The starting design was a 125-residue nanobody that sat against the helices and adjoining loops of its target, a bacterial HicA family toxin from a type II toxin-antitoxin system.

Target sequence: MKVWRLLAKAIRGPGSCRFAEIQILVEALGFRLSRVAGSHHIYTHPGIPEIVNLQDVKGMAKAYQVRQVLKLMRRYNLTLESHE

Starting design: EVQLVESGGGVVQPGGSLRLSCAASGFTLGNYQMYWYRQAAGIERELIAAIFTLGITLYVDSVKGRFTISRDNSENTMYLQMNSLRAEDTGLYYCARDSPDSLEYTDSADDIDSWGQGTLVTVSS

All structures and outcomes were computed, with no experimental affinity data behind them. Numbering runs sequentially along each chain, without an antibody scheme, and residues belong to the binder unless assigned to the target.

The binder's CDR2 loop supplied a hydrophobic face: Phe52 lay against target Trp4, Leu7, Ala8 and Ile11, while Leu54, Ile56 and Leu58 together reached target Leu70, Met73, Arg74 and Leu80. CDR1 met target Arg5 and Ala8. In CDR3, Asp98 formed salt bridges with target Arg5 and Arg12.

## Design 1: Tyr59 and Asp107

Tyr59 to Arg was combined with Asp107 to Arg. Tyr59 had grazed target Trp4, and Asp107 had hydrogen-bonded to the backbone of target Met1 and Lys2. The predicted hold was far looser than the starting design's. No reliable pose emerged, but two added positive charges plausibly suited this basic surface poorly.

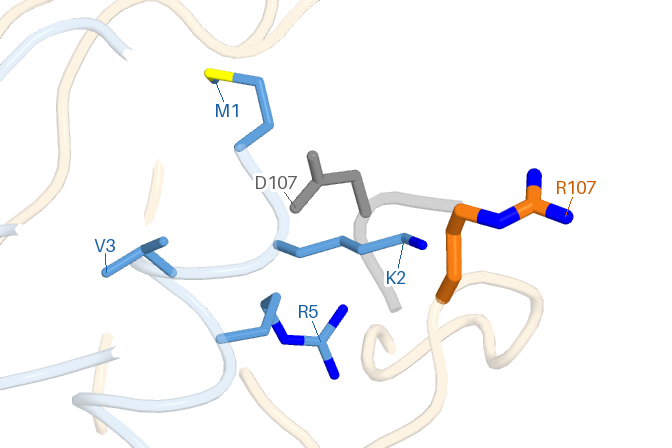
Asp107 to Arg overlaid on the earlier pose, with the old side chain gray, the new orange, and target Met1, Lys2, Val3 and Arg5 blue. Each close-up shows one of several predicted models, with close polar atoms joined by dashes; a bond that most other predictions lack is treated as absent in the text.

## Design 2: Pro100

Pro100 to Gly replaced a residue that only brushed target Arg12. The computed verdict was impaired binding relative to the start. The pose was uncertain, leaving no contacts to explain the loss.

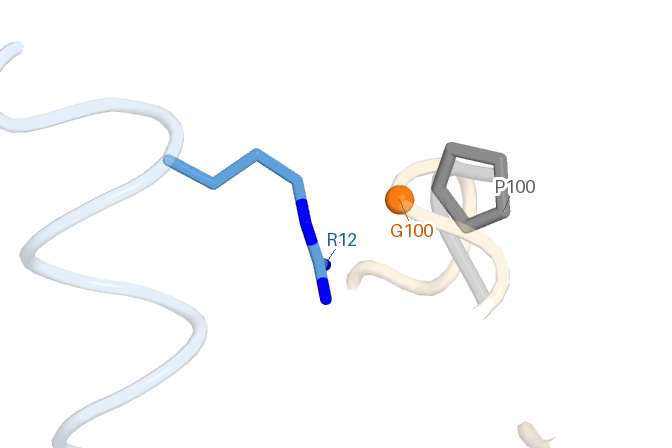
Pro100 to Gly beside target Arg12.

## Design 3: Phe52 and Asp98

Phe52 to Tyr and Asp98 to Gly altered the ring on the target's first helix and the partner of target Arg5 and Arg12. Relative to the start, the modelled interaction was far weaker. The binder could not be placed confidently; a buried hydroxyl, lost salt bridges or both may have been responsible.

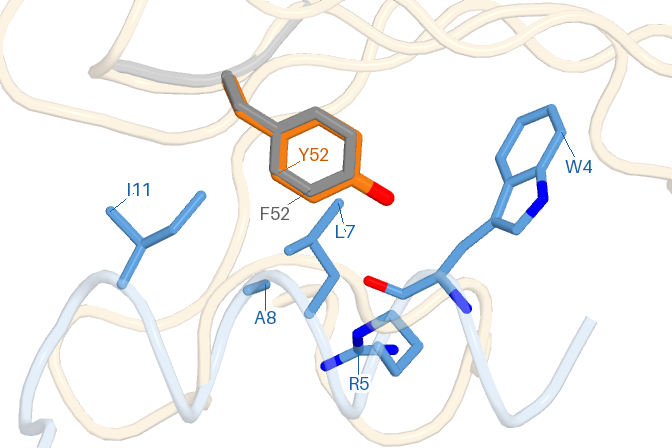
Phe52 to Tyr overlaid on the earlier pose, with target Trp4, Arg5, Leu7, Ala8 and Ile11.

## Design 4: Leu54 and Leu58

Leu54 to Met accompanied Leu58 to His. Leu54 had touched target Ile11, Leu70 and Arg74, and Leu58 target Trp4 and Leu80. The pair appeared beneficial to predicted binding and was carried forward. Met54 still lay against target Ile11 and Leu70 and kept a backbone hydrogen bond to target Arg74, while His58 retained both partners. Nearby, Gln33 shifted its packing to target Ile11, and Tyr35 to target Trp4. A subtly better fit seemed likely, though neither replacement could be credited alone.

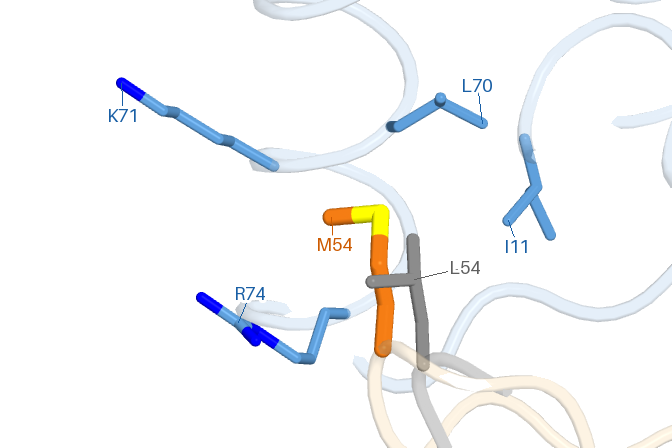
Leu54 to Met with target Ile11, Leu70, Lys71 and Arg74.

## Design 5: Thr53 and Tyr105

The replacements were Thr53 to Trp and Tyr105 to Ala. In Design 4, Thr53 skimmed target Ile11 and Tyr105 had no consistent partner. Relative to that design, predicted affinity was greatly lowered. No dependable pose resulted, and the sparse earlier contacts did not explain the loss.

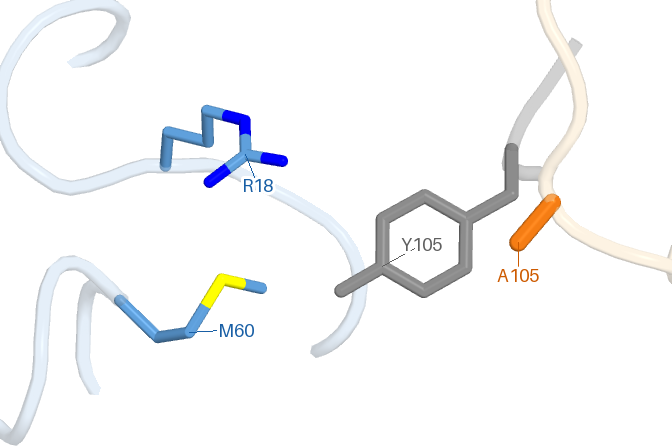
Tyr105 to Ala overlaid on the earlier pose, with target Arg18 and Met60.

## Design 6: Asp98 and Ser99

Asp98 to Pro and Ser99 to Ala replaced, respectively, a salt-bridge partner and a marginal neighbour of target Arg12. The expected effect was much weaker binding than in Design 4. Placement was uncertain, but proline removed a complementary charge and may have distorted CDR3.

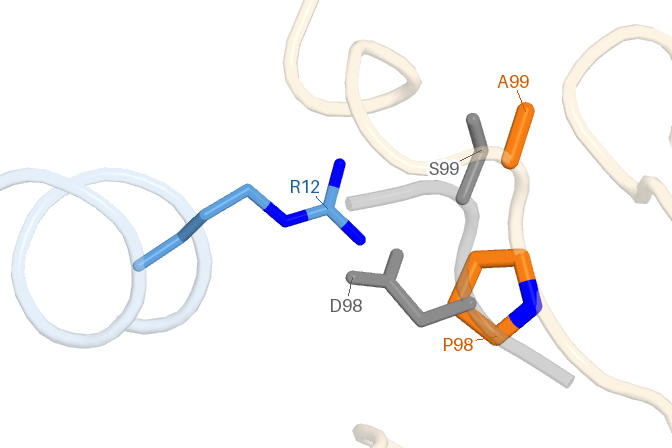
Asp98 to Pro and Ser99 to Ala beside target Arg12.

## Design 7: Phe52 and Asp111

Phe52 to Tyr was paired with Asp111 to Ser. Phe52 had covered target Leu7, Ala8 and Ile11, and Asp111 had formed a salt bridge with target Arg5. The predicted hold was far looser than Design 4's, with no trustworthy pose. This second loss with Tyr52 suggested that the nonpolar patch disfavoured a hydroxyl, although neither design isolated it.

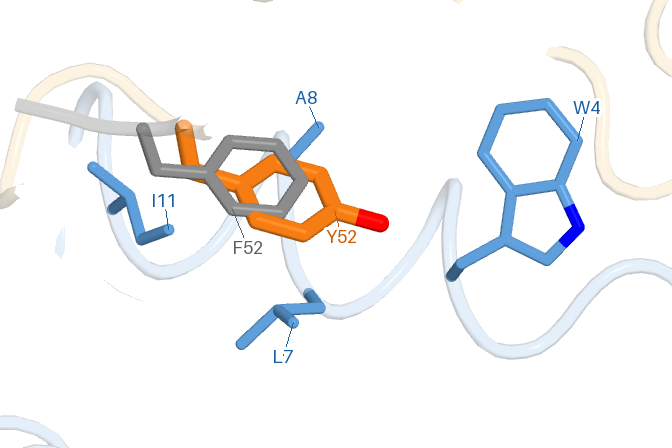
Phe52 to Tyr with target Trp4, Leu7, Ala8 and Ile11.

## Design 8: Gln33 and Pro100

Gln33 to Met came with Pro100 to Glu. Gln33 had hydrogen-bonded to the backbone of target Ala8, and Pro100 had grazed target Arg12. Against Design 4, the computed verdict was impairment. Met33 rested on target Ala8, Ile11 and Arg12, and Glu100 made a backbone hydrogen bond to that arginine. These gains perhaps failed to offset losing glutamine's hydrogen bond.

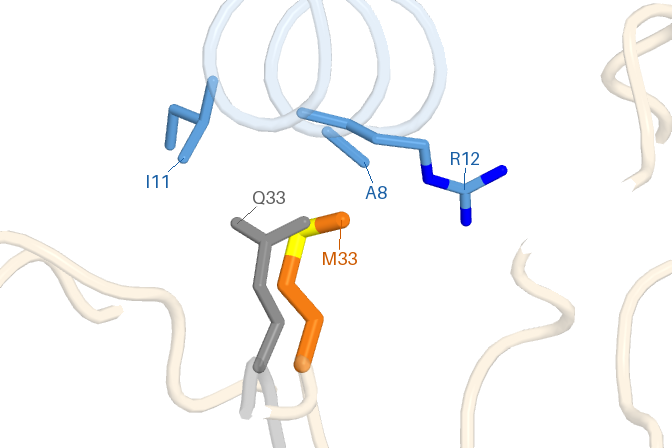
Gln33 to Met with target Ala8, Ile11 and Arg12.

## Design 9: Tyr35

Tyr35 to Asp replaced a CDR1 ring resting against target Trp4. Relative to the best design so far, the modelled interaction was far weaker. No reliable pose was obtained, but a short, charged side chain was probably a poor substitute for aromatic packing.

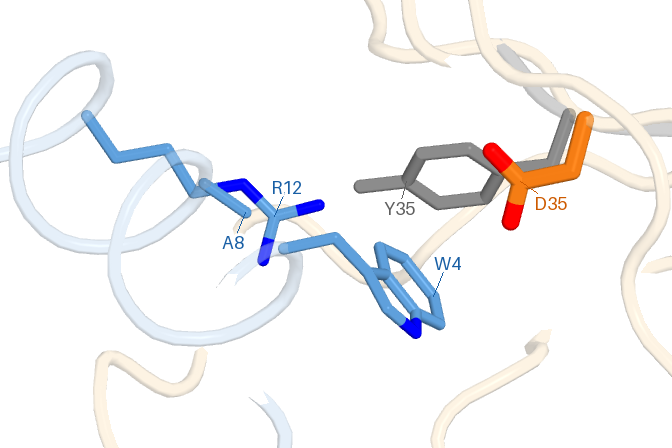
Tyr35 to Asp with target Trp4, Ala8 and Arg12.

## Design 10: His58

His58 to Tyr exchanged the ring contacting target Trp4 and Leu80. It appeared inconsequential for predicted binding, and Design 4 was retained. Tyrosine kept both contacts, suggesting that either ring could cover this patch.

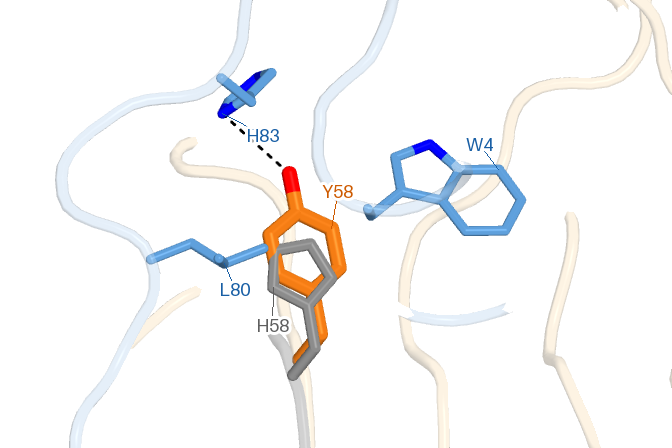
His58 to Tyr with target Trp4, Leu80 and His83.

## Design 11: Ile56 and Asp111

Ile56 to Pro and Asp111 to Ser changed residues contacting target Met73 and Arg5, respectively. Relative to Design 4, computed affinity was sharply lowered. Pro56 still touched target Met73, whereas Ser111 had no lasting contact. The lost salt bridge, a proline-strained CDR2 or both could have contributed.

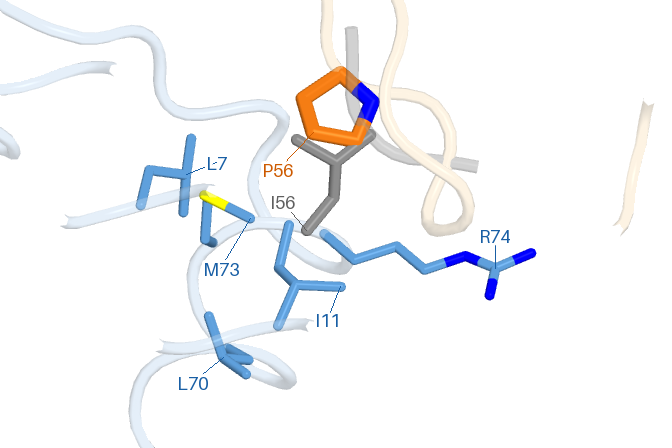
Ile56 to Pro with target Leu7, Ile11, Leu70, Met73 and Arg74.

## Design 12: Gln33 and Pro100

Gln33 to Ile was combined with Pro100 to Phe. Gln33 had engaged target Ala8 and Ile11, while Pro100 just reached target Arg12. Binding was expected to be much weaker than in Design 4. The pose was unresolved, but isoleucine could not supply glutamine's hydrogen bond, and phenylalanine may have crowded the loop.

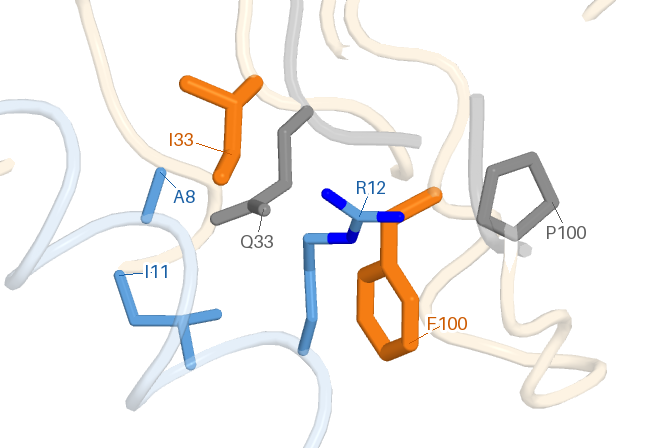
Gln33 to Ile and Pro100 to Phe with target Ala8, Ile11 and Arg12.

## Design 13: Glu104 and Ala109

Glu104 to Leu accompanied Ala109 to Leu. Glu104 had lacked a steady partner, and Ala109 had made a backbone hydrogen bond to target Arg5. The predicted hold was about as tight as that of Design 4, which was kept. Neither leucine engaged the target consistently, so the added hydrophobic surface apparently went unused.

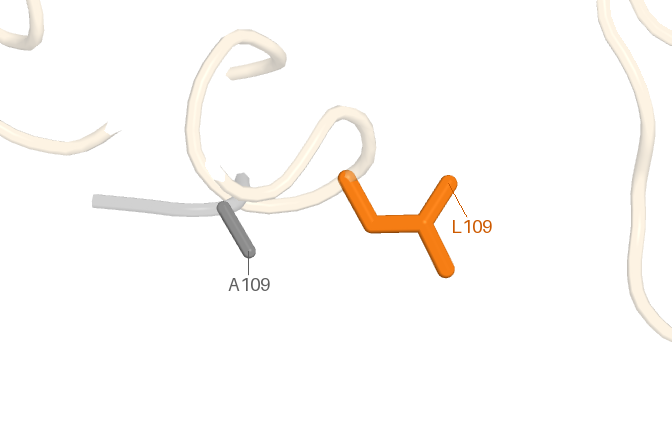
Ala109 to Leu with the old binder overlaid on the new pose and no target residue near enough to draw.

## Design 14: Thr53

Thr53 to Leu enlarged a side chain that scarcely reached target Ile11. Relative to Design 4, the modelled interaction was stronger, and the replacement was carried forward. Leu53 settled against target Ile11, Phe52 regained target Trp4, and Ile56 regained target Arg74. Leu103 added a backbone hydrogen bond to target Lys9. The longer nonpolar side chain probably seated CDR2 more snugly.

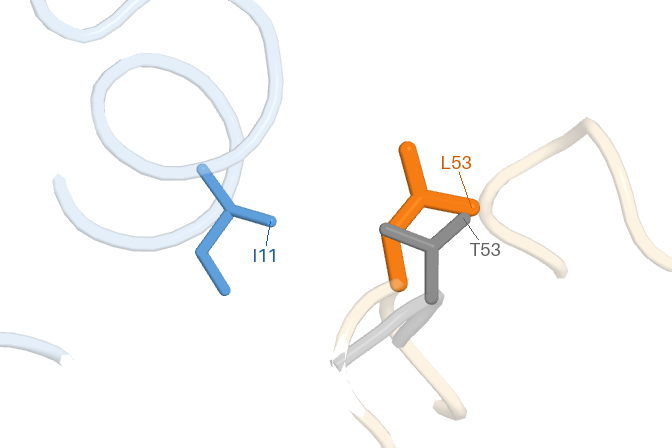
Thr53 to Leu beside target Ile11.

## Design 15: Phe52 and Ser102

Phe52 to Leu came with Ser102 to Ile. Phe52 had spanned target Trp4, Leu7, Ala8 and Ile11, and Ser102 had made a backbone hydrogen bond to target Arg12. Against Design 14, the pair appeared highly detrimental to predicted binding. Ile102 preserved that bond, but Leu52 missed target Trp4 and Leu7, and Ile56 and His58 also lost contacts. Leucine may have been too small to support the CDR2 face, though it was not tested alone.

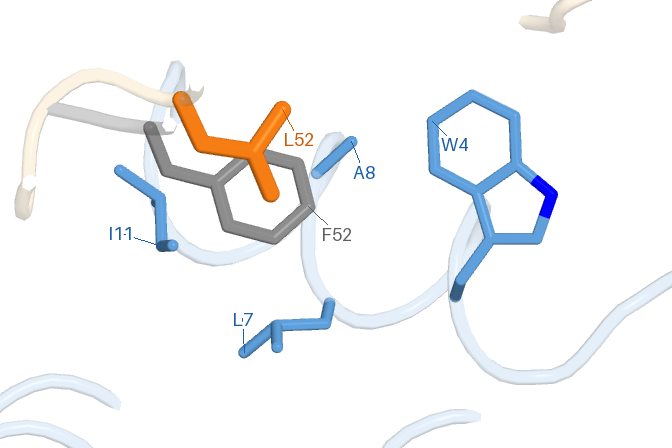
Phe52 to Leu with target Trp4, Leu7, Ala8 and Ile11.

## Design 16: Pro100 and Asp111

Pro100 to Gly was paired with Asp111 to Phe. Pro100 had brushed target Arg12, and Asp111 had held a salt bridge with target Arg5. Relative to Design 14, predicted affinity was raised, and both replacements were kept. Phe111 lay against target Trp4 and Arg5, Gly100 made a backbone hydrogen bond to target Arg12, and Leu103 moved onto target Arg12 and Gly13. Phe52 lost target Trp4, and Leu103 and Ser108 lost backbone hydrogen bonds. Aromatic packing may have outweighed the salt bridge in a way serine could not. Gly100 alone had been unfavourable in the starting design, so any benefit from it presumably depended on the other replacements.

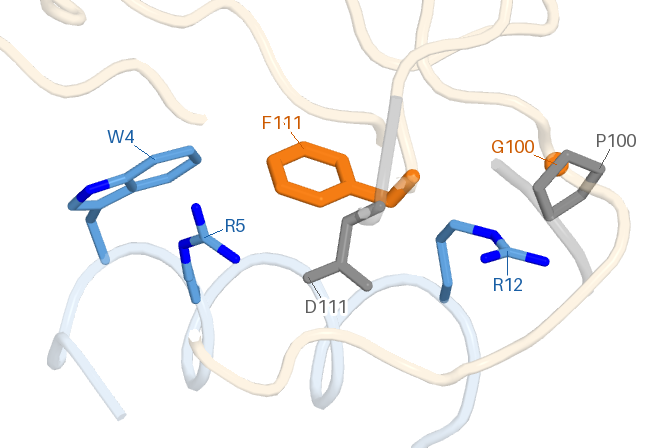
Asp111 to Phe and Pro100 to Gly with target Trp4, Arg5 and Arg12.

## Overall comparison

Design 16 ranked highest, with predicted binding far better than the start's and a confidently modelled interface. It carried Leu53, Met54, His58, Gly100 and Phe111.

Final sequence: EVQLVESGGGVVQPGGSLRLSCAASGFTLGNYQMYWYRQAAGIERELIAAIFLMGITHYVDSVKGRFTISRDNSENTMYLQMNSLRAEDTGLYYCARDSGDSLEYTDSADFIDSWGQGTLVTVSS

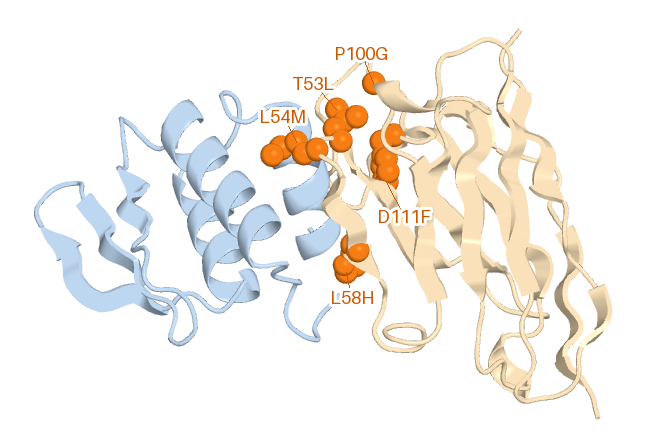
The final complex, with the target pale blue, the binder pale orange and side chains differing from the start as orange spheres.

The predictions favoured a hydrophobic CDR2 over target Ile11 and its neighbours, with phenylalanine at 52 and nonpolar chains at 53, 54 and 56. Around target Trp4 they favoured rings: Tyr35, Phe111, and histidine or tyrosine at 58. Polar anchors completed the interface, with Gln33 bonding to the backbone of target Ala8, Asp107 to that of target Lys2, and Asp98 pairing with target Arg12 alongside backbone hydrogen bonds from Gly100 and Ser102.

The predictions argued against aspartate at 35 and, on the less direct evidence of paired replacements, against tyrosine or leucine at 52, proline at 56, added arginines, and removing polar anchors without adequate compensation. Hydrophobic side chains that did not reach the target offered no predicted gain.